# Editing an antibody Fv against a DUF1330 protein

The target was a DUF1330 domain-containing protein from Actinomycetes, possibly represented here by a single domain.

Target sequence: MSAYMVIDIHPTDAEAMAEYAAGALPILERFGGRVVAFDPRPVPLEGEWSPTQVIIVEFADKDAVRAYLDSSDYRPWKAIRQSASLGRSVAVDGVPA

Starting Fv: VH: QVQLVQSGAEVKKPGESVKVSCKASGYTFTSSLIHWVRQAPGQGLEWMGWIFARTGVTQYNEKFKGRVTITADKSTSTAYMELSSLRSEDTAVYYCARGETSFRYWGQGTTVTVSS VL: DIQMTQSPSSLSASVGDRVTITCKASQNISSSLAWYQQKPGKAPKLLISSASSLQSGVPSRFSGSGSGTDFTLTISSLQPEDFATYFCQQYWSPPYTFGQGTKVEIK

Predicted complex (target, then binder):
Amino acid sequence: MSAYMVIDIHPTDAEAMAEYAAGALPILERFGGRVVAFDPRPVPLEGEWSPTQVIIVEFADKDAVRAYLDSSDYRPWKAIRQSASLGRSVAVDGVPA
Amino acid sequence: QVQLVQSGAEVKKPGESVKVSCKASGYTFTSSLIHWVRQAPGQGLEWMGWIFARTGVTQYNEKFKGRVTITADKSTSTAYMELSSLRSEDTAVYYCARGETSFRYWGQGTTVTVSS
Amino acid sequence: DIQMTQSPSSLSASVGDRVTITCKASQNISSSLAWYQQKPGKAPKLLISSASSLQSGVPSRFSGSGSGTDFTLTISSLQPEDFATYFCQQYWSPPYTFGQGTKVEIK
């Protein structure tokens, strides 16, 4: 049904991240994104992965994820996020119901 | 205590440029946005754009794109708005403002009068 | 651009009256709506954000409601210091736009 953007992010400036969140959330919603998980304390299960914060956002498909991330409206907010955090993200396809 | 203190009033002729300053104090300048908003006499408010001081990244209202330049000087905690090719309809009070999504803190305003 | 239309453009009311100002967005803005008060010669003062969240230090006689396209600012019992112009502002999508203002005059 969907695609999921999985975000492993470590904020380094909480005030700047609050500015980012306020500006970016309406844009994410306009591109059909829906936050389905927001966990500032994820539990490591195995491997060498100990994220400090994980966010999962549902989109209609991977093309919608790319459209959001590449949008002109999002671009200046992306610059703020990148200056105020360390992180990585991927998009994955959901399993059909 | 958050303060935004703006430069003094300006009188300009059509075709000239104006540069208004906004000195910030009481918060971490490089972690926050500064917005610029103007108000023509007896009129409503019009958002012009914002800058993020750490990186210099901006977003402009397309109405002003090409005429407005917003900058920041981290060493003095000061934001600037420069409006070029001035017209009489640019006569307004220009405000700088701070806030995450809505503008909680405002400068005192700078009156710019454009007359021939 | 999202157009914000306020009603009425002006009104006159007596101290103690209940005053209602409406703001209509040209498209759904969810709850990304703020209300400001502005007195002559002064910068705007933020009263309400997120359509209904009263800012610290703002008297409780001010309240906001609505979501989507239709929003309301209410002053439950008008005081002499409330004569001012009131603006709504959307922050859903740039450019962030304001209503044209509602001037509240006290009889």

The site was mostly helical, spanning E15 to R30 and D73 to A84, with D13 in a loop. It combined acidic side chains with nonpolar ones such as P26, W77 and I80. Binder residues are marked HC (heavy chain) or LC (light chain), and unmarked residues belong to the target; numbering is sequential along each chain. All structures and binding effects were predicted computationally, not measured. Each mutant was compared with the baseline, the best design up to that point.

## 1. HC T101Y

The edit was T to Y at HC position 101, in CDR-H3, where threonine only grazed A22. It was predicted to be severely damaging. No reliable pose emerged, possibly because the large ring could not fit against the helix.

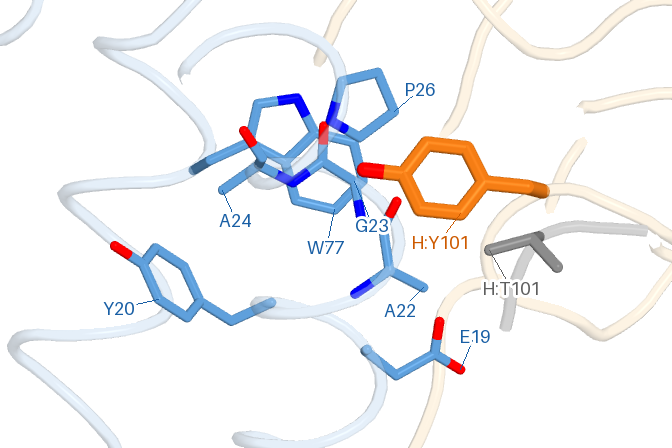
HC T101Y overlaid on the baseline pose near A22, G23 and P26, with the old side chain gray, the new one orange and target residues blue. Each close-up shows one of several predicted models, with close polar atoms joined by dashes; a bond that most other predictions lack is treated as absent in the text.

## 2. LC Y91E and W92H

CDR-L3 received Y to E at LC position 91 and W to H at position 92. The tyrosine brushed P26, while the tryptophan lay against P26, E29 and R30 and hydrogen-bonded to R30 through its backbone. Predicted affinity was far lower, and the pose was uncertain. Shrinking the broad indole or adding an acid near E29 could each have been responsible.

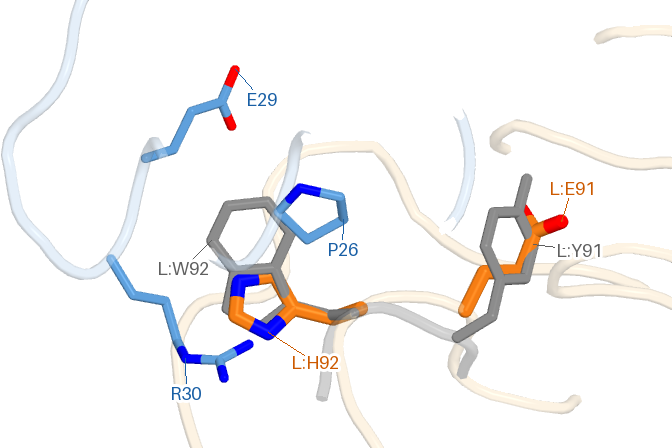
LC Y91E and W92H overlaid on the baseline pose beside P26, E29 and R30.

## 3. HC S31Y and LC W92M

This mutant combined S to Y at HC position 31 with W to M at LC position 92. The CDR-H1 serine hydrogen-bonded to D13, touched E15 and shared a backbone hydrogen bond with A16; the tryptophan covered P26, E29 and R30. The pair was expected to hurt badly. No dependable pose was found, but tyrosine may have crowded the start of the helix, and methionine lacked the indole's flat face.

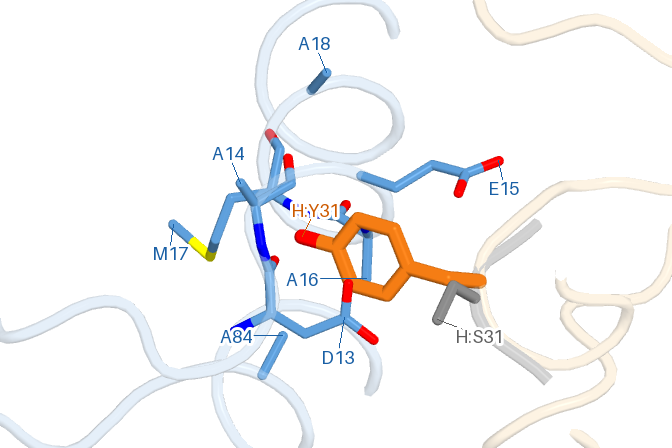
HC S31Y overlaid on the baseline pose near D13, E15 and A16.

## 4. HC S31K and L33E

The edits were S to K at HC position 31, beside D13, and L to E at position 33. The leucine rested on E19 and W77, with its backbone hydrogen-bonded to E19. Together they were predicted to weaken binding greatly. The complex could not be placed with confidence. Although lysine might seem suited to an acidic patch, the accompanying glutamate would have put a negative charge against E19.

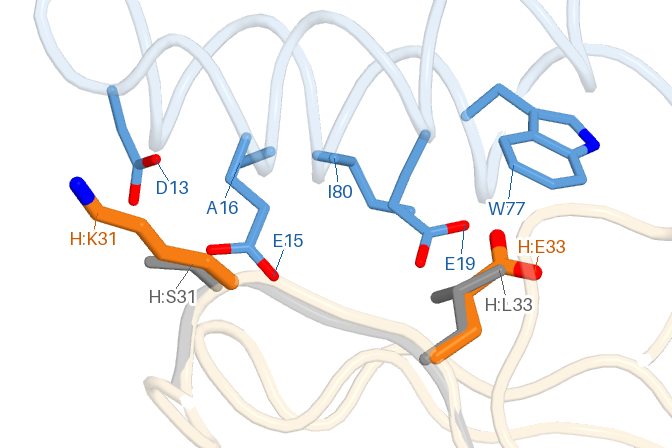
HC S31K and L33E overlaid on the baseline pose near D13, E19 and W77.

## 5. HC S31W and R54N

Here S to W at HC position 31 accompanied R to N at position 54, in CDR-H2. Both original residues engaged D13, the arginine through a salt bridge, and the arginine also hydrogen-bonded to S83. The combination was predicted to be strongly deleterious. It yielded no trustworthy pose, perhaps because D13 lost both polar partners.

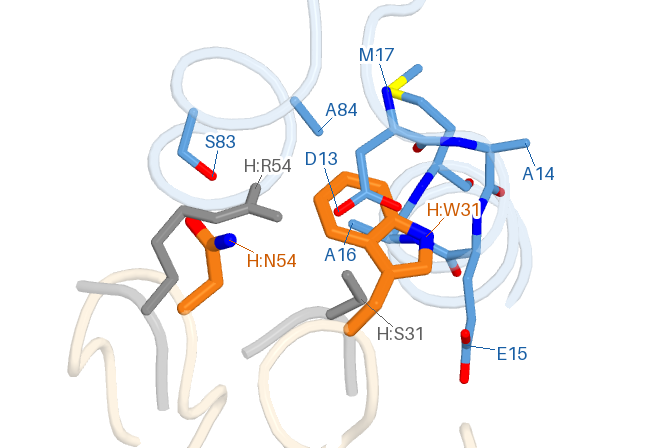
HC S31W and R54N overlaid on the baseline pose near D13, A16 and S83.

## 6. LC S32H

The edit was S to H at LC position 32, a CDR-L1 site with no persistent target contact. It was predicted to be advantageous, and the mutant became the baseline. Histidine packed against L25, P26 and E29 and hydrogen-bonded to E29, as LC S30 now also did. Its ring probably bridged a gap that serine was too short to cross, offering both packing surface and a polar nitrogen.

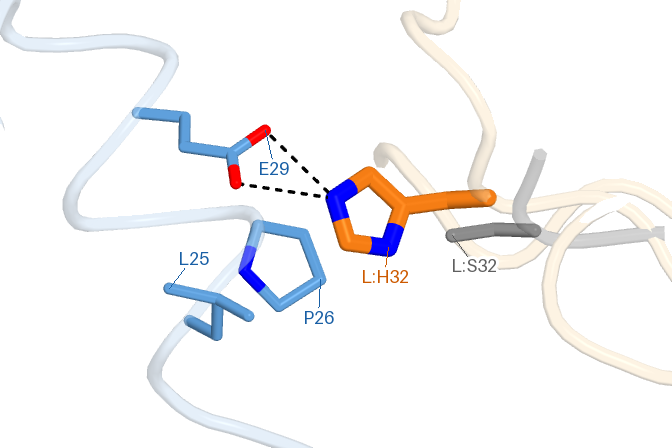
LC S32H beside L25, P26 and E29.

## 7. HC E100L

In CDR-H3, E to L at HC position 100 replaced a glutamate that rested on A22. The edit was predicted to be neutral and was not retained. Leucine contacted A18 and E19 instead. Trading the acid for a nonpolar group was apparently not enough, even on this acidic helix.

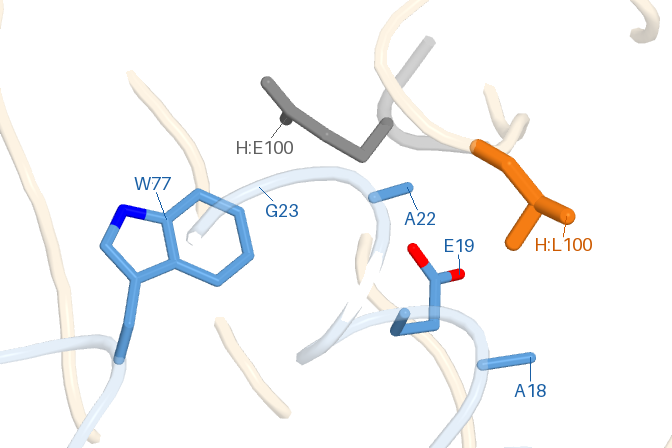
HC E100L near A18, E19 and A22.

## 8. HC S31N and LC Y91V

S to N at HC position 31 was paired with Y to V at LC position 91. The serine hydrogen-bonded to D13, and the tyrosine skimmed P26. Predicted affinity fell sharply. The contacts did not explain this: asparagine bonded to both D13 and E15, valine still skimmed P26, and HC V57 gained I80. The lost aromatic ring may have supported the binder's own loops.

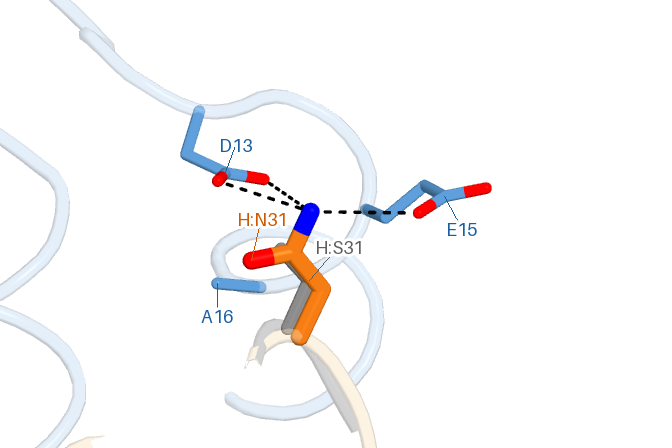
HC S31N near D13, E15 and A16.

## 9. HC S31G and V57I

The edits were S to G at HC position 31, the D13 partner, and V to I at position 57, which lay against P76 and A79. They were expected to hurt, though not drastically. Glycine made a backbone hydrogen bond with A16 but none with D13, isoleucine reproduced the valine contacts, and LC P94 left D73. The missing hydroxyl was a plausible but unisolated cause.

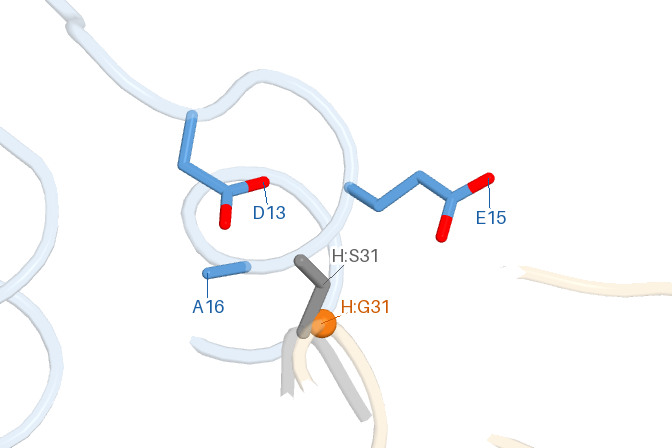
HC S31G near D13, E15 and A16.

## 10. HC E100R and LC P94V

This mutant carried E to R at HC position 100 and P to V at LC position 94, whose original residues touched A22 and D73, respectively. It was predicted to strengthen binding, and both edits entered the baseline. Arginine lay along A18, E19 and A22 and formed a salt bridge with E15, which also gained contacts from HC R98 and HC S31. The valine made no lasting contact. Charge complementarity was the likelier explanation, although neither edit was tested alone.

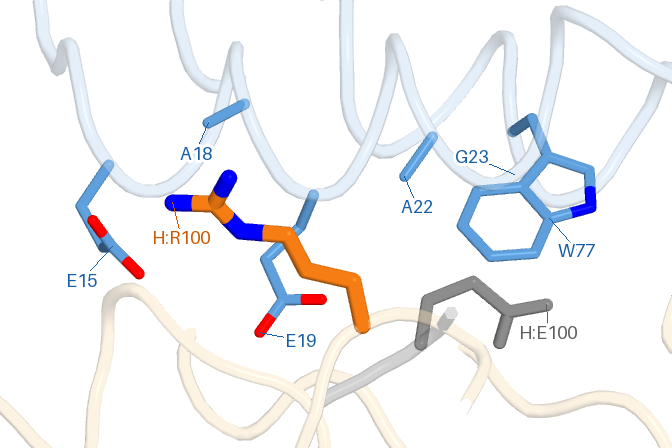
HC E100R near E15, A18, E19 and A22.

## 11. HC S31T and S32V

CDR-H1 received S to T at HC position 31 and S to V at position 32. The former serine engaged D13, E15 and A16; the latter lightly touched E15 and E19. Binding was predicted to weaken markedly. Both new residues made only glancing contact, HC L33 lost its hold on E19, and HC R54 lost a hydrogen bond to S83. The adjacent β-branched side chains may have pushed the loop off the helix.

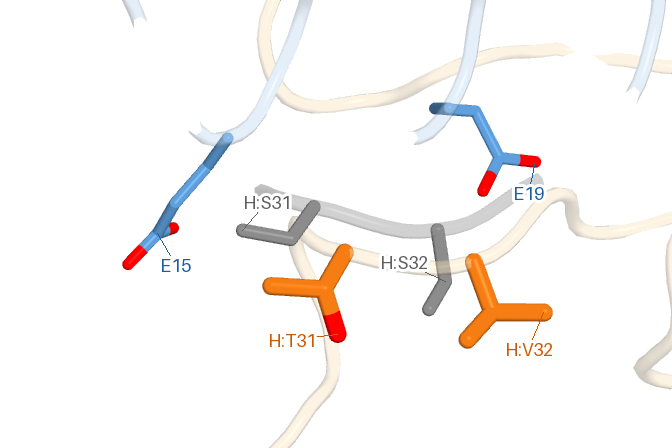
HC S31T and S32V near E15 and E19, with the old binder overlaid on the new pose.

## 12. HC L33H and LC H32K

L to H at HC position 33 came with H to K at LC position 32. The leucine contacted E19 and W77, and the original histidine contacted L25, P26 and E29. The result was predicted to be highly damaging. HC H33 still reached E19 and W77, but the pose shifted, HC S31 lost its contacts, and the lysine found no stable partner. Positive charge alone did not seem to replace the ring near E29.

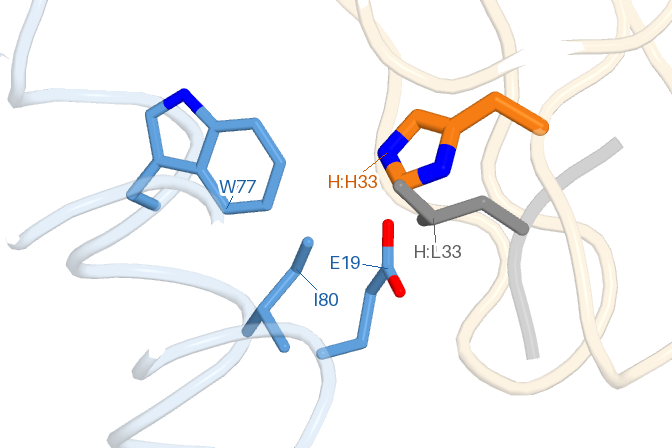
HC L33H near E19, W77 and I80.

## 13. HC R54K

The edit was R to K at HC position 54, where arginine formed a salt bridge with D13 and hydrogen bonds with S83. It was predicted to be tolerated, without gain, so arginine stayed. Lysine kept only the bond to the S83 backbone, and LC S93 left R30. The salt bridge thus appeared dispensable, at least with a long, basic residue in place.

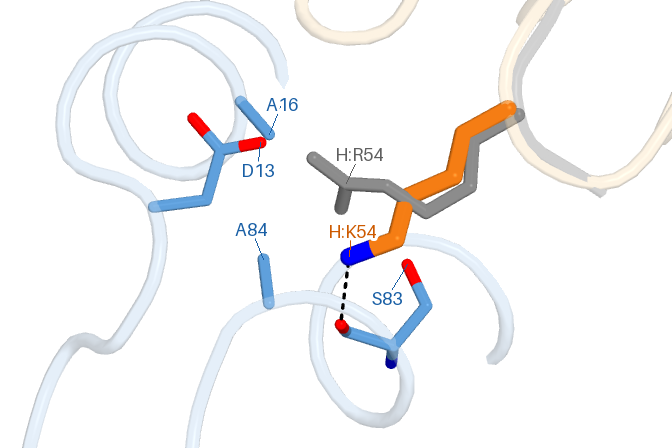
HC R54K near D13 and S83.

## 14. HC T55I and LC Y91F

The edits were T to I at HC position 55, in CDR-H2, and Y to F at LC position 91. The old residues only grazed S83 and P26, respectively. Predicted affinity was higher, and both edits were kept. Isoleucine packed against A79 and S83, although HC R54 gave up a hydrogen bond to S83; phenylalanine still grazed P26. Added nonpolar packing probably helped, but the phenylalanine may have contributed.

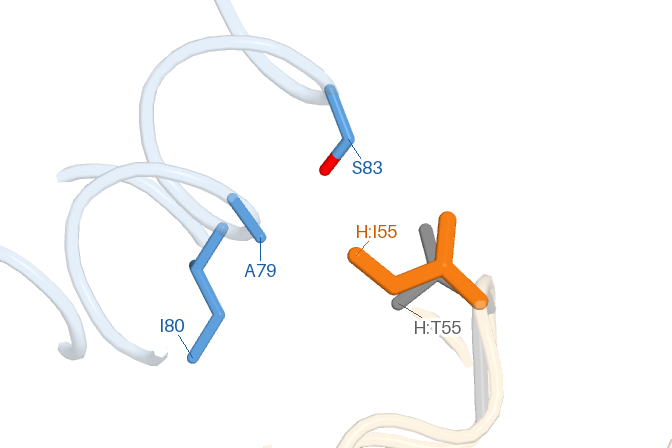
HC T55I near A79, I80 and S83.

## 15. HC G56D and T101Y

G to D at HC position 56 was combined with T to Y at position 101. Neither original residue consistently touched the target. The mutant was expected to hurt binding severely. Aspartate made no steady contact, while tyrosine packed on G23 and P26 and bonded to the G23 backbone. HC F52 gained E19 and HC R54 gained E15, but hydrogen bonds from HC S31 to D13, HC L33 to E19 and HC R54 to S83 disappeared. Together with mutant 1, this suggested that the ring disturbed the surrounding interface.

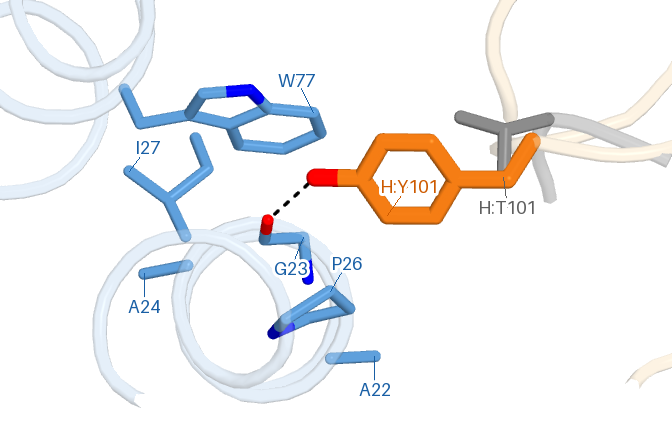
HC T101Y near G23 and P26, with the old binder overlaid on the new pose.

## What the target favored

The best design was mutant 14, carrying HC T55I and E100R with LC S32H, Y91F and P94V. Its interface was modelled with confidence, and its predicted affinity was far higher than at the start.

Final Fv: VH: QVQLVQSGAEVKKPGESVKVSCKASGYTFTSSLIHWVRQAPGQGLEWMGWIFARIGVTQYNEKFKGRVTITADKSTSTAYMELSSLRSEDTAVYYCARGRTSFRYWGQGTTVTVSS VL: DIQMTQSPSSLSASVGDRVTITCKASQNISSHLAWYQQKPGKAPKLLISSASSLQSGVPSRFSGSGSGTDFTLTISSLQPEDFATYFCQQFWSVPYTFGQGTKVEIK

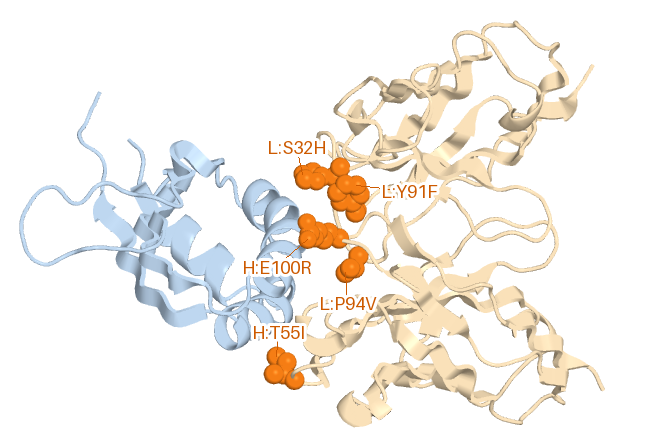
The final complex, with the target pale blue, the binder pale orange and side chains differing from the start as orange spheres.

Against the acidic patch of D13, E15 and E19, the predictions favored small serines at HC 31 and 32 and leucine at HC 33, flanked by basic residues. Arginine or lysine served at HC 54, HC R98 paired with E15, and HC R100 lay along the helix, though its salt bridge was absent from the final model.

The surface from P76 to S83 suited nonpolar side chains: HC W50, F52, I55 and V57. Around P26 and E29, the predictions favored rings, with histidine at LC 32, tryptophan at LC 92 and an aromatic residue at LC 91.

They disfavored tyrosine at HC 101, and every mutant that replaced HC S31, HC L33 or LC W92, although those edits always came in pairs. New contacts were not enough when the CDR-H1 hydrogen bonds were lost; the clearest predicted gain came from giving an unengaged position a side chain that could reach the target.